# A nanobody against a Crocinitomicaceae DUF4296 protein

A lone histidine marks the site on this DUF4296 domain-containing protein from Crocinitomicaceae. It sits on a helix among methionines, a leucine and a tyrosine, with aspartates farther out.

Target: MPAPDNLISEAAMIPLIIDLQMLESHYQRMYSRPDVFKDALDSASNIVFEDQSVSRKQFEESYDYYASQPEVLFTIYEATLDTLNQRVSDRQQQPITQQ

Starting nanobody: QVQLVQSGGGLVQAGGSLRLSCAASVRSSSIIFMGWYRQAPGKQRELVADILGDGPEYYADSGKGRFTISRDNAKNTVYLQMNRLKPEDTAVYYCHAFVYLGGLTDAWGQGTQVTVSS

Structure prediction before any mutation:
Amino acid sequence: MPAPDNLISEAAMIPLIIDLQMLESHYQRMYSRPDVFKDALDSASNIVFEDQSVSRKQFEESYDYYASQPEVLFTIYEATLDTLNQRVSDRQQQPITQQ
Amino acid sequence: QVQLVQSGGGLVQAGGSLRLSCAASVRSSSIIFMGWYRQAPGKQRELVADILGDGPEYYADSGKGRFTISRDNAKNTVYLQMNRLKPEDTAVYYCHAFVYLGGLTDAWGQGTQVTVSS
Repeated sequence: MPAPDNLISEAAMIPLIIDLQMLESHYQRMYSRPDVFKDALDSASNIVFEDQSVSRKQFEESYDYYASQPEVLFTIYEATLDTLNQRVSDRQQQPITQQ
Repeated sequence: QVQLVQSGGGLVQAGGSLRLSCAASVRSSSIIFMGWYRQAPGKQRELVADILGDGPEYYADSGKGRFTISRDNAKNTVYLQMNRLKPEDTAVYYCHAFVYLGGLTDAWGQGTQVTVSS
């Protein structure tokens, strides 16, 4: 599978995947109605893409490219988990009165 | 840093109305959604309503038909209009925002007491 012209790097995929997964998890806990959930998630994910200066299409094409290489996708998800664990440790070491 | 400053609340008789306000310290374009939770003594904090951007709104069953959430994006402020209040609505009401600002962050307001007397 050829790489897309605007491939998001493996390193940049990690925070994107984290933010999208956390967003989806948050919405699943908050919303019990699938029709509202889908539209809300789509709208909210555009905010993540805009902040990271990527498009939804660019993300989807990059994800499909990496997913065609199972060992690369596995490495991205391992790094995602490591990053989430580090963020939890940092918050526990420096309790926040506001954030 | 995201700050949410609440106003409104207080004591009202059953059948009355209150309007809660919550202003965010960040621009509306960074706010994924805002909403309201409440916590009565001895109970878990529960969602009351939230709003994504300019809509759609979501209402928990406890306030559906009586509560209206709205948002003023120019002021980065969310409102909860509560009508036909019942003693069961007595709780501390918390403003919540889910914000994307270099990452996902939950922000909570300081809480405001709503007391509905019979």

Numbering is sequential along each chain, not by an antibody scheme. Every structure and binding verdict here is a prediction, untested by experiment.

## The hydrophobic centre

The first mutant is Ile32→Asn + Phe98→Ile + Gly102→Tyr. In CDR1, Ile32 rests on target Leu23 and Ala44; in CDR3, Phe98 covers target Leu23 and His26, and Gly102 grazes target Asp51. The predicted call: worse. No reliable pose emerges, perhaps because two contacts around target Leu23 are disturbed together.

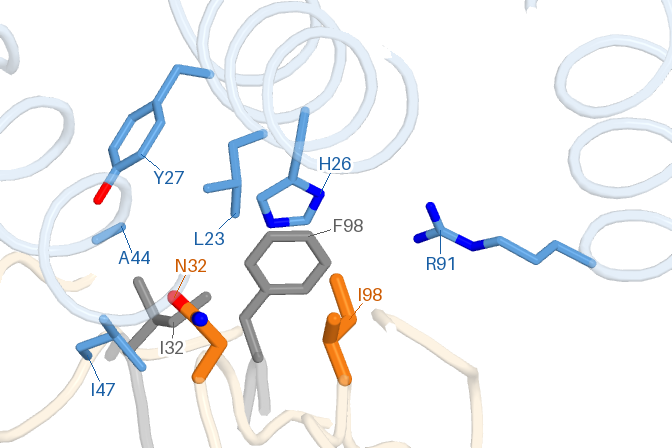
Ile32→Asn and Phe98→Ile (old side chains gray, new orange) beside target Leu23, His26 and Ala44 (blue). These views use one predicted model apiece and draw its polar contacts as dashes; the text counts only contacts that most of the models share.

Tyr100→Lys + Leu104→Glu stays within CDR3. Tyr100 hydrogen-bonds to target Asp19 and Gln52 and lies against Ile47, Val48 and Asp51, while Leu104 meets target Asp19, Met22 and Leu23. The computed effect on binding, judged against the start, is a reduction. The pose is uncertain, but glutamate beside target Asp19 would plausibly be repelled.

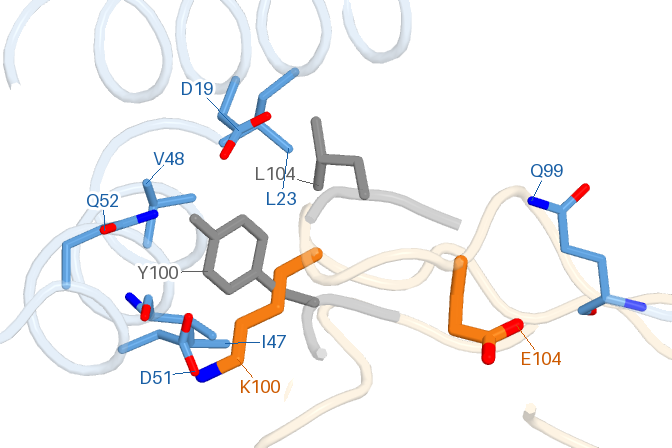
Tyr100→Lys and Leu104→Glu, laid onto the earlier pose, near target Asp19, Leu23 and Asp51.

In Phe33→Leu + Gly103→Val, the original CDR1 ring spans target His26, Tyr27 and Met30, and the CDR3 glycine brushes target Asp19. This mutant's modelled affinity is lower than the start's. It finds no convincing placement; leucine may be too small to replace the ring.

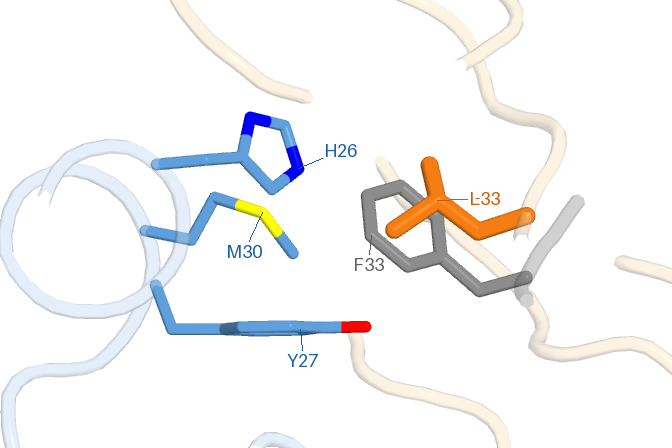
Phe33→Leu with target His26, Tyr27 and Met30.

Glu57→Thr + Leu104→Phe changes a CDR2 residue with no lasting contact and the leucine over target Asp19, Met22 and Leu23. Here's what the pair is predicted to do: leave affinity about unchanged. The pose shifts, and Phe104 keeps those partners while adding target Val48, suggesting room for a larger hydrophobe. The start remains the best design so far.

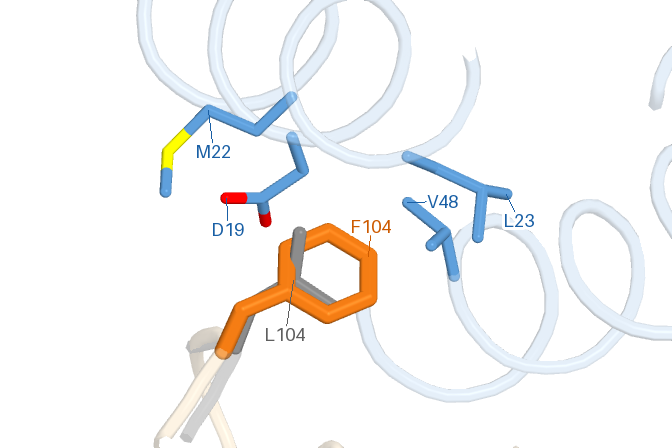
Leu104→Phe with target Asp19, Met22, Leu23 and Val48.

## The acidic edge and its neighbours

Next is Met34→Tyr + Phe98→Leu + Tyr100→Arg + Asp106→Glu. Met34 in CDR1 has no steady partner, Phe98 covers target Leu23 and His26, Tyr100 reaches target Asp19 and Asp51, and Asp106 skims the histidine. These swaps are expected to make binding inferior to the start's. Without a dependable pose, the cause stays open.

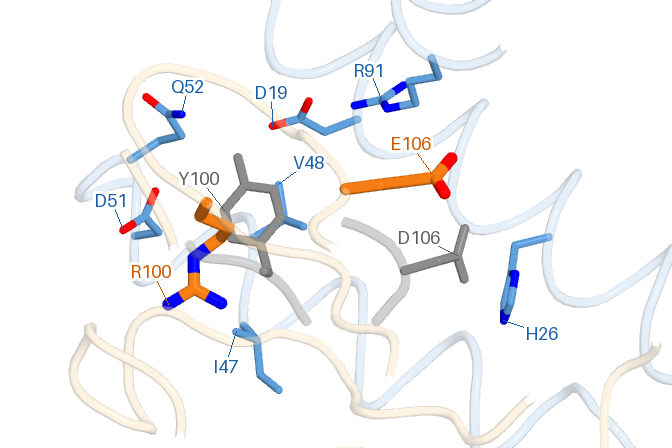
Tyr100→Arg and Asp106→Glu with target Asp19, His26 and Asp51.

Ile31→Val + Pro56→Thr + Tyr100→Arg + Gly102→Glu replaces the same tyrosine. Ile31 in CDR1 grazes target Ile47, Gly102 grazes target Asp51, and Pro56 in CDR2 has no stable contact. The predicted call: far better, making this the best design so far.

Arg100 forms salt bridges with target Asp19 and Asp51, while the other new residues make no steady contact. The nanobody shifts, moving Phe33 from target His26 and Tyr27 onto Leu23, Ala44 and Ile47. Charge pairing probably helps, but the previous mutant also carried this arginine, so the accompanying swaps matter.

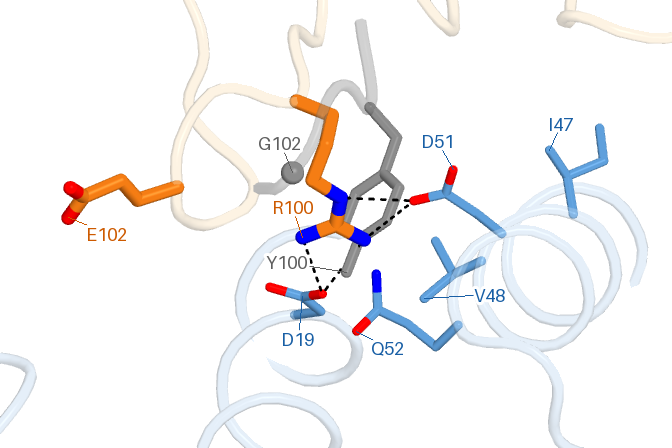
Tyr100→Arg and Gly102→Glu with target Asp19, Asp51 and Gln52.

On this new background comes Phe33→Tyr + Leu104→Asp + Thr105→Arg. Phe33 occupies its new patch, Leu104 touches target Leu23 and Asp19, bonding to the latter through its backbone, and Thr105 brushes target Met22. The computed effect on binding is a large reduction. No pose is trustworthy; added polarity probably suits neither hydrophobic contact.

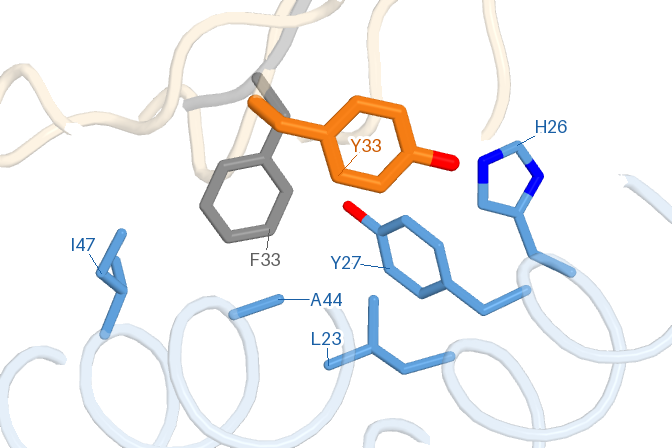
Phe33→Tyr with target Leu23, Ala44 and Ile47.

Phe33→Tyr + Asp50→Gly + Phe98→Trp alters that ring again, along with a CDR2 aspartate hydrogen-bonded to target Tyr31 and the ring over target Met22, Leu23 and His26. Modelled affinity is far lower than for the best design so far. The complex is unresolved, though crowding and a lost hydrogen bond are reasonable suspects.

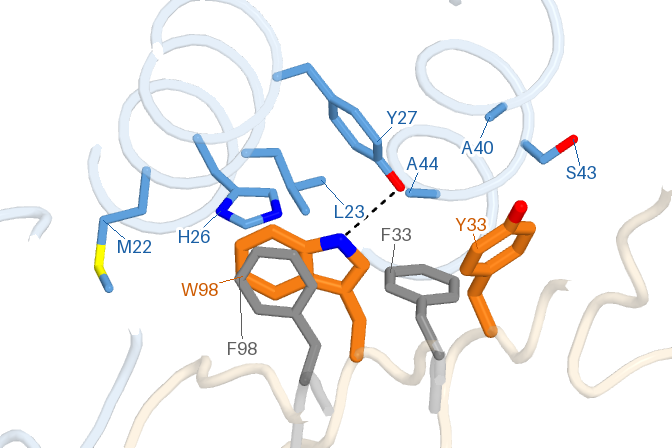
Phe98→Trp and Phe33→Tyr with target Met22, Leu23, His26 and Ala44.

## Along CDR3

In Gly103→Asn + Asp106→Glu, the glycine lightly touches target Asp19 and Arg87, and the aspartate now has no steady partner. Here's what the pair does in the model: it raises affinity, and both swaps carry forward. Asn103 hydrogen-bonds to target Arg87, and Glu106 just reaches target Met22 and His26. Binder Lys64 also no longer sits near the like charge of target Arg33. Together these apparently outweigh losing Leu104's backbone bond.

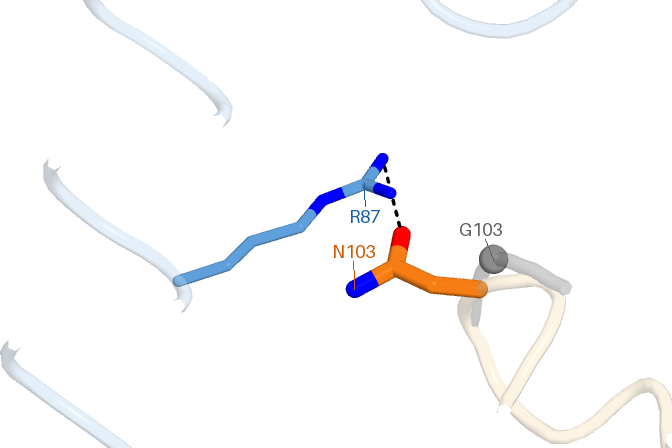
Gly103→Asn with target Arg87.

His96→Lys + Leu104→Lys changes a histidine lying against target His26 and the leucine on target Asp19 and Leu23. The expected binding is far inferior to that of the best design so far. Lys96 hydrogen-bonds to target His26, but Lys104 has no lasting contact, and Phe33 slides off target Ala44 and Ile47. Losing the leucine's nonpolar surface may unsettle the pose.

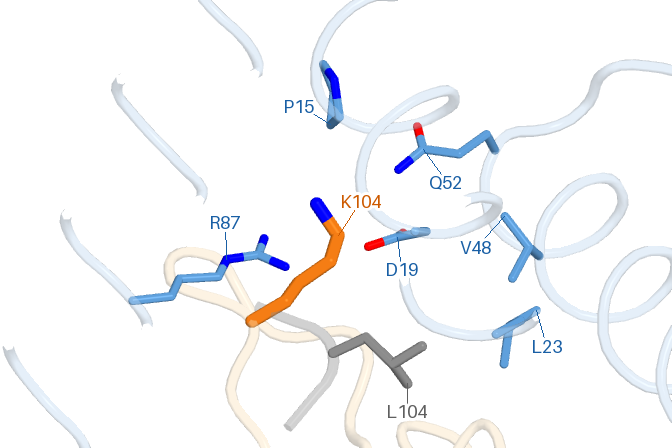
Leu104→Lys with target Asp19, Leu23 and Arg87.

## The CDR2 flank

Leu52→Thr + Tyr58→Leu + Phe98→Leu + Arg100→His spans two loops. In CDR2, Leu52 rests on target Ser43 and Ala44, while Tyr58 lies along target Tyr31, Val36 and Ala40 and hydrogen-bonds to Asp39 and Ser43. Phe98 covers the centre, and Arg100 bridges the aspartates. The predicted call: far worse.

In a shifted pose, Thr52 bonds to target Ser43 and His100 to target Asp51, and Leu58 finds nonpolar contacts around target Tyr31. But Leu98 only skims target Leu23, and the arginine's salt bridges and tyrosine's hydrogen bonds vanish, probably a poor trade.

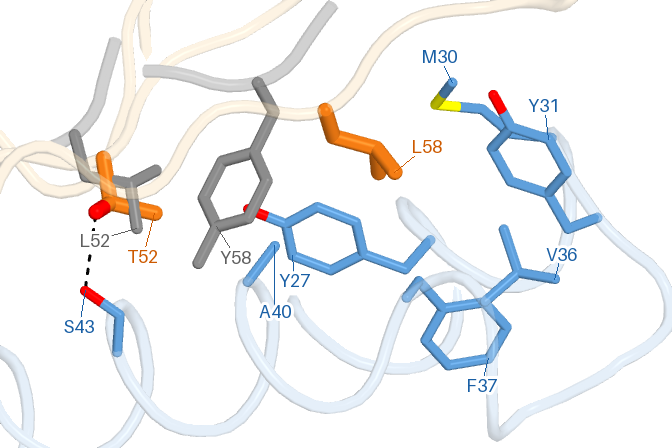
Tyr58→Leu and Leu52→Thr with target Tyr31, Ala40 and Ser43.

Phe33→Trp + Tyr58→Ser + Arg100→Leu replaces the partners of target Ala44, Asp39 and Asp51, respectively. Its computed effect on binding is a steep reduction. No credible pose appears, plausibly because three separate anchors change at once.

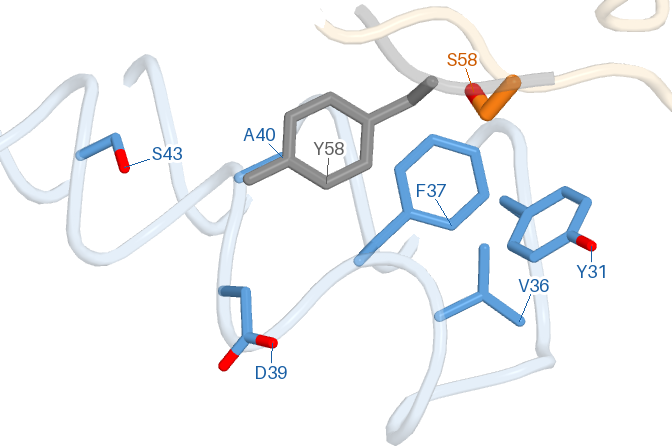
Tyr58→Ser with target Tyr31, Asp39 and Ser43.

In Val31→Ala + Phe33→Tyr + Leu52→Val + Arg100→Asn, the original valine grazes target Ile47 and Asp51, Phe33 and Leu52 share target Ala44, and Arg100 pairs with the aspartates. Modelled affinity is far below that of the best design so far. The placement is unclear, but neutral asparagine could not supply those salt bridges.

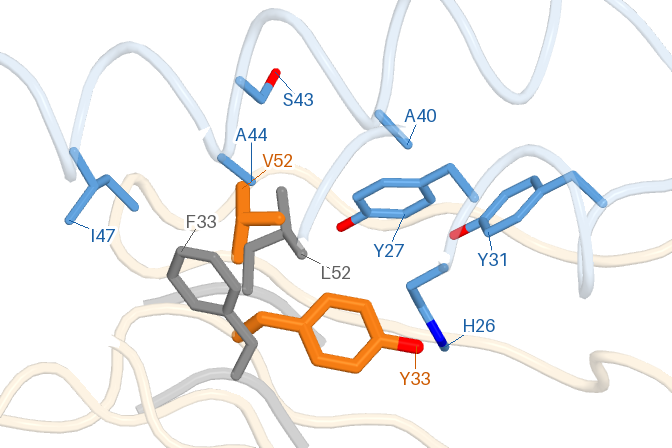
Leu52→Val and Phe33→Tyr with target Ser43, Ala44 and Ile47.

Val31→Leu + Tyr58→Ile + Phe98→Leu changes the same peripheral valine and the rings on target Asp39 and His26. Here's what they are predicted to do: lower affinity sharply. The pose moves, Leu31 has no steady contact, Ile58 keeps only target Ala40, and Leu98 scarcely reaches target Met22 and Leu23. Smaller aliphatic side chains seem unable to replace both rings, even with Arg100 retained.

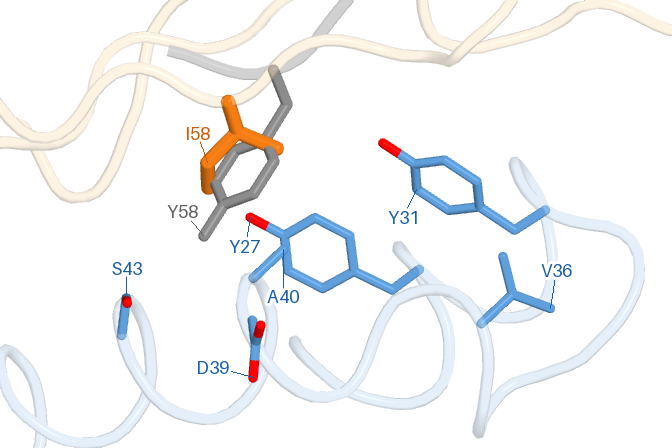
Tyr58→Ile with target Tyr31, Asp39, Ala40 and Ser43.

## The rim

Thr56→Pro + Thr105→Ile + Ala107→Leu involves CDR2 and CDR3 residues with no steady target contact. These swaps are expected to make binding superior to that of the best design so far, and all are kept. The restored Pro56 rests on target Ser43, Ile105 brushes target Met22, and Leu107 brushes target Gln98. Glu106 also gains a hydrogen bond to target His26, so the benefit may be partly indirect.

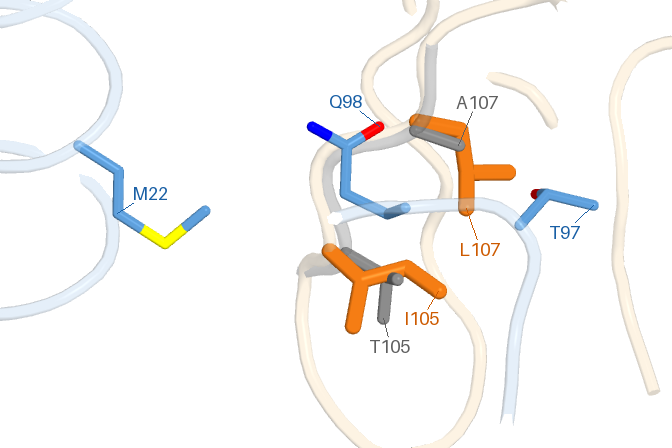
Thr105→Ile and Ala107→Leu with target Met22, Thr97 and Gln98.

Asp50→Glu + Asn103→Leu + Leu107→Ile changes the hydrogen-bond partners of target Tyr31 and Arg87 and the light contact with Gln98. The predicted call: far worse. Glu50 keeps its bond, while Leu103 lies against target Pro15 and Arg87 without one, and Ile107 loses contact. The backbone bond between framework Leu47 and target Met30 also disappears. Those missing bonds may explain the drop.

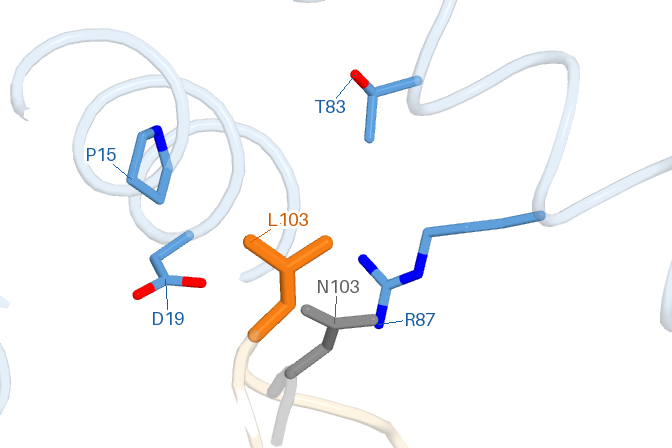
Asn103→Leu with target Pro15 and Arg87.

## The whole interface

The best design overall, predicted to bind far better than the start, carries Ile31→Val + Tyr100→Arg + Gly102→Glu + Gly103→Asn + Thr105→Ile + Asp106→Glu + Ala107→Leu.

Final nanobody: QVQLVQSGGGLVQAGGSLRLSCAASVRSSSVIFMGWYRQAPGKQRELVADILGDGPEYYADSGKGRFTISRDNAKNTVYLQMNRLKPEDTAVYYCHAFVRLENLIELWGQGTQVTVSS

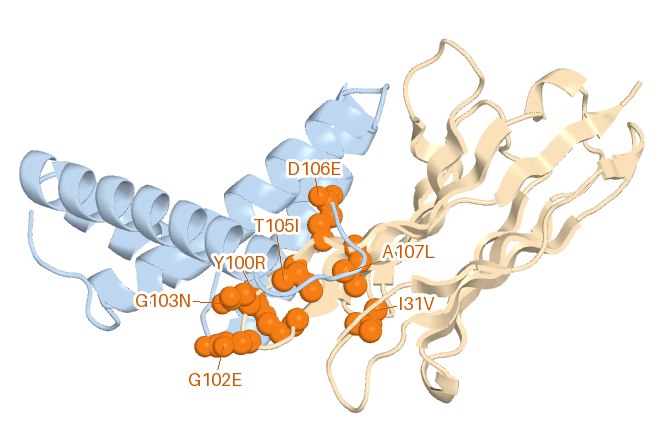
The final complex, with the target pale blue, the binder pale orange and side chains that differ from the start as orange spheres.

The predictions favor a hydrophobic centre bordered by matched polar groups. Binder Phe33 and Phe98 flank target Leu23, and framework Tyr37 and Trp108 cover target His26 and Met30. Position 104 suits a hydrophobe, with leucine and phenylalanine comparable on the starting background.

Around that centre, they favor Arg100 between target Asp19 and Asp51, Asn103 at target Arg87, and Glu106 at target His26. On the CDR2 side, Tyr58 offers a ring and hydrogen bonds near target Asp39 and Ser43, Asp50 bonds to target Tyr31, and framework Asp61 pairs with target Arg33.

They disfavor charge at binder position 104, replacing the rings at 33, 58 or 98, and giving up Arg100 once it is seated. Every mutant combines several swaps, so each of these preferences is an inference.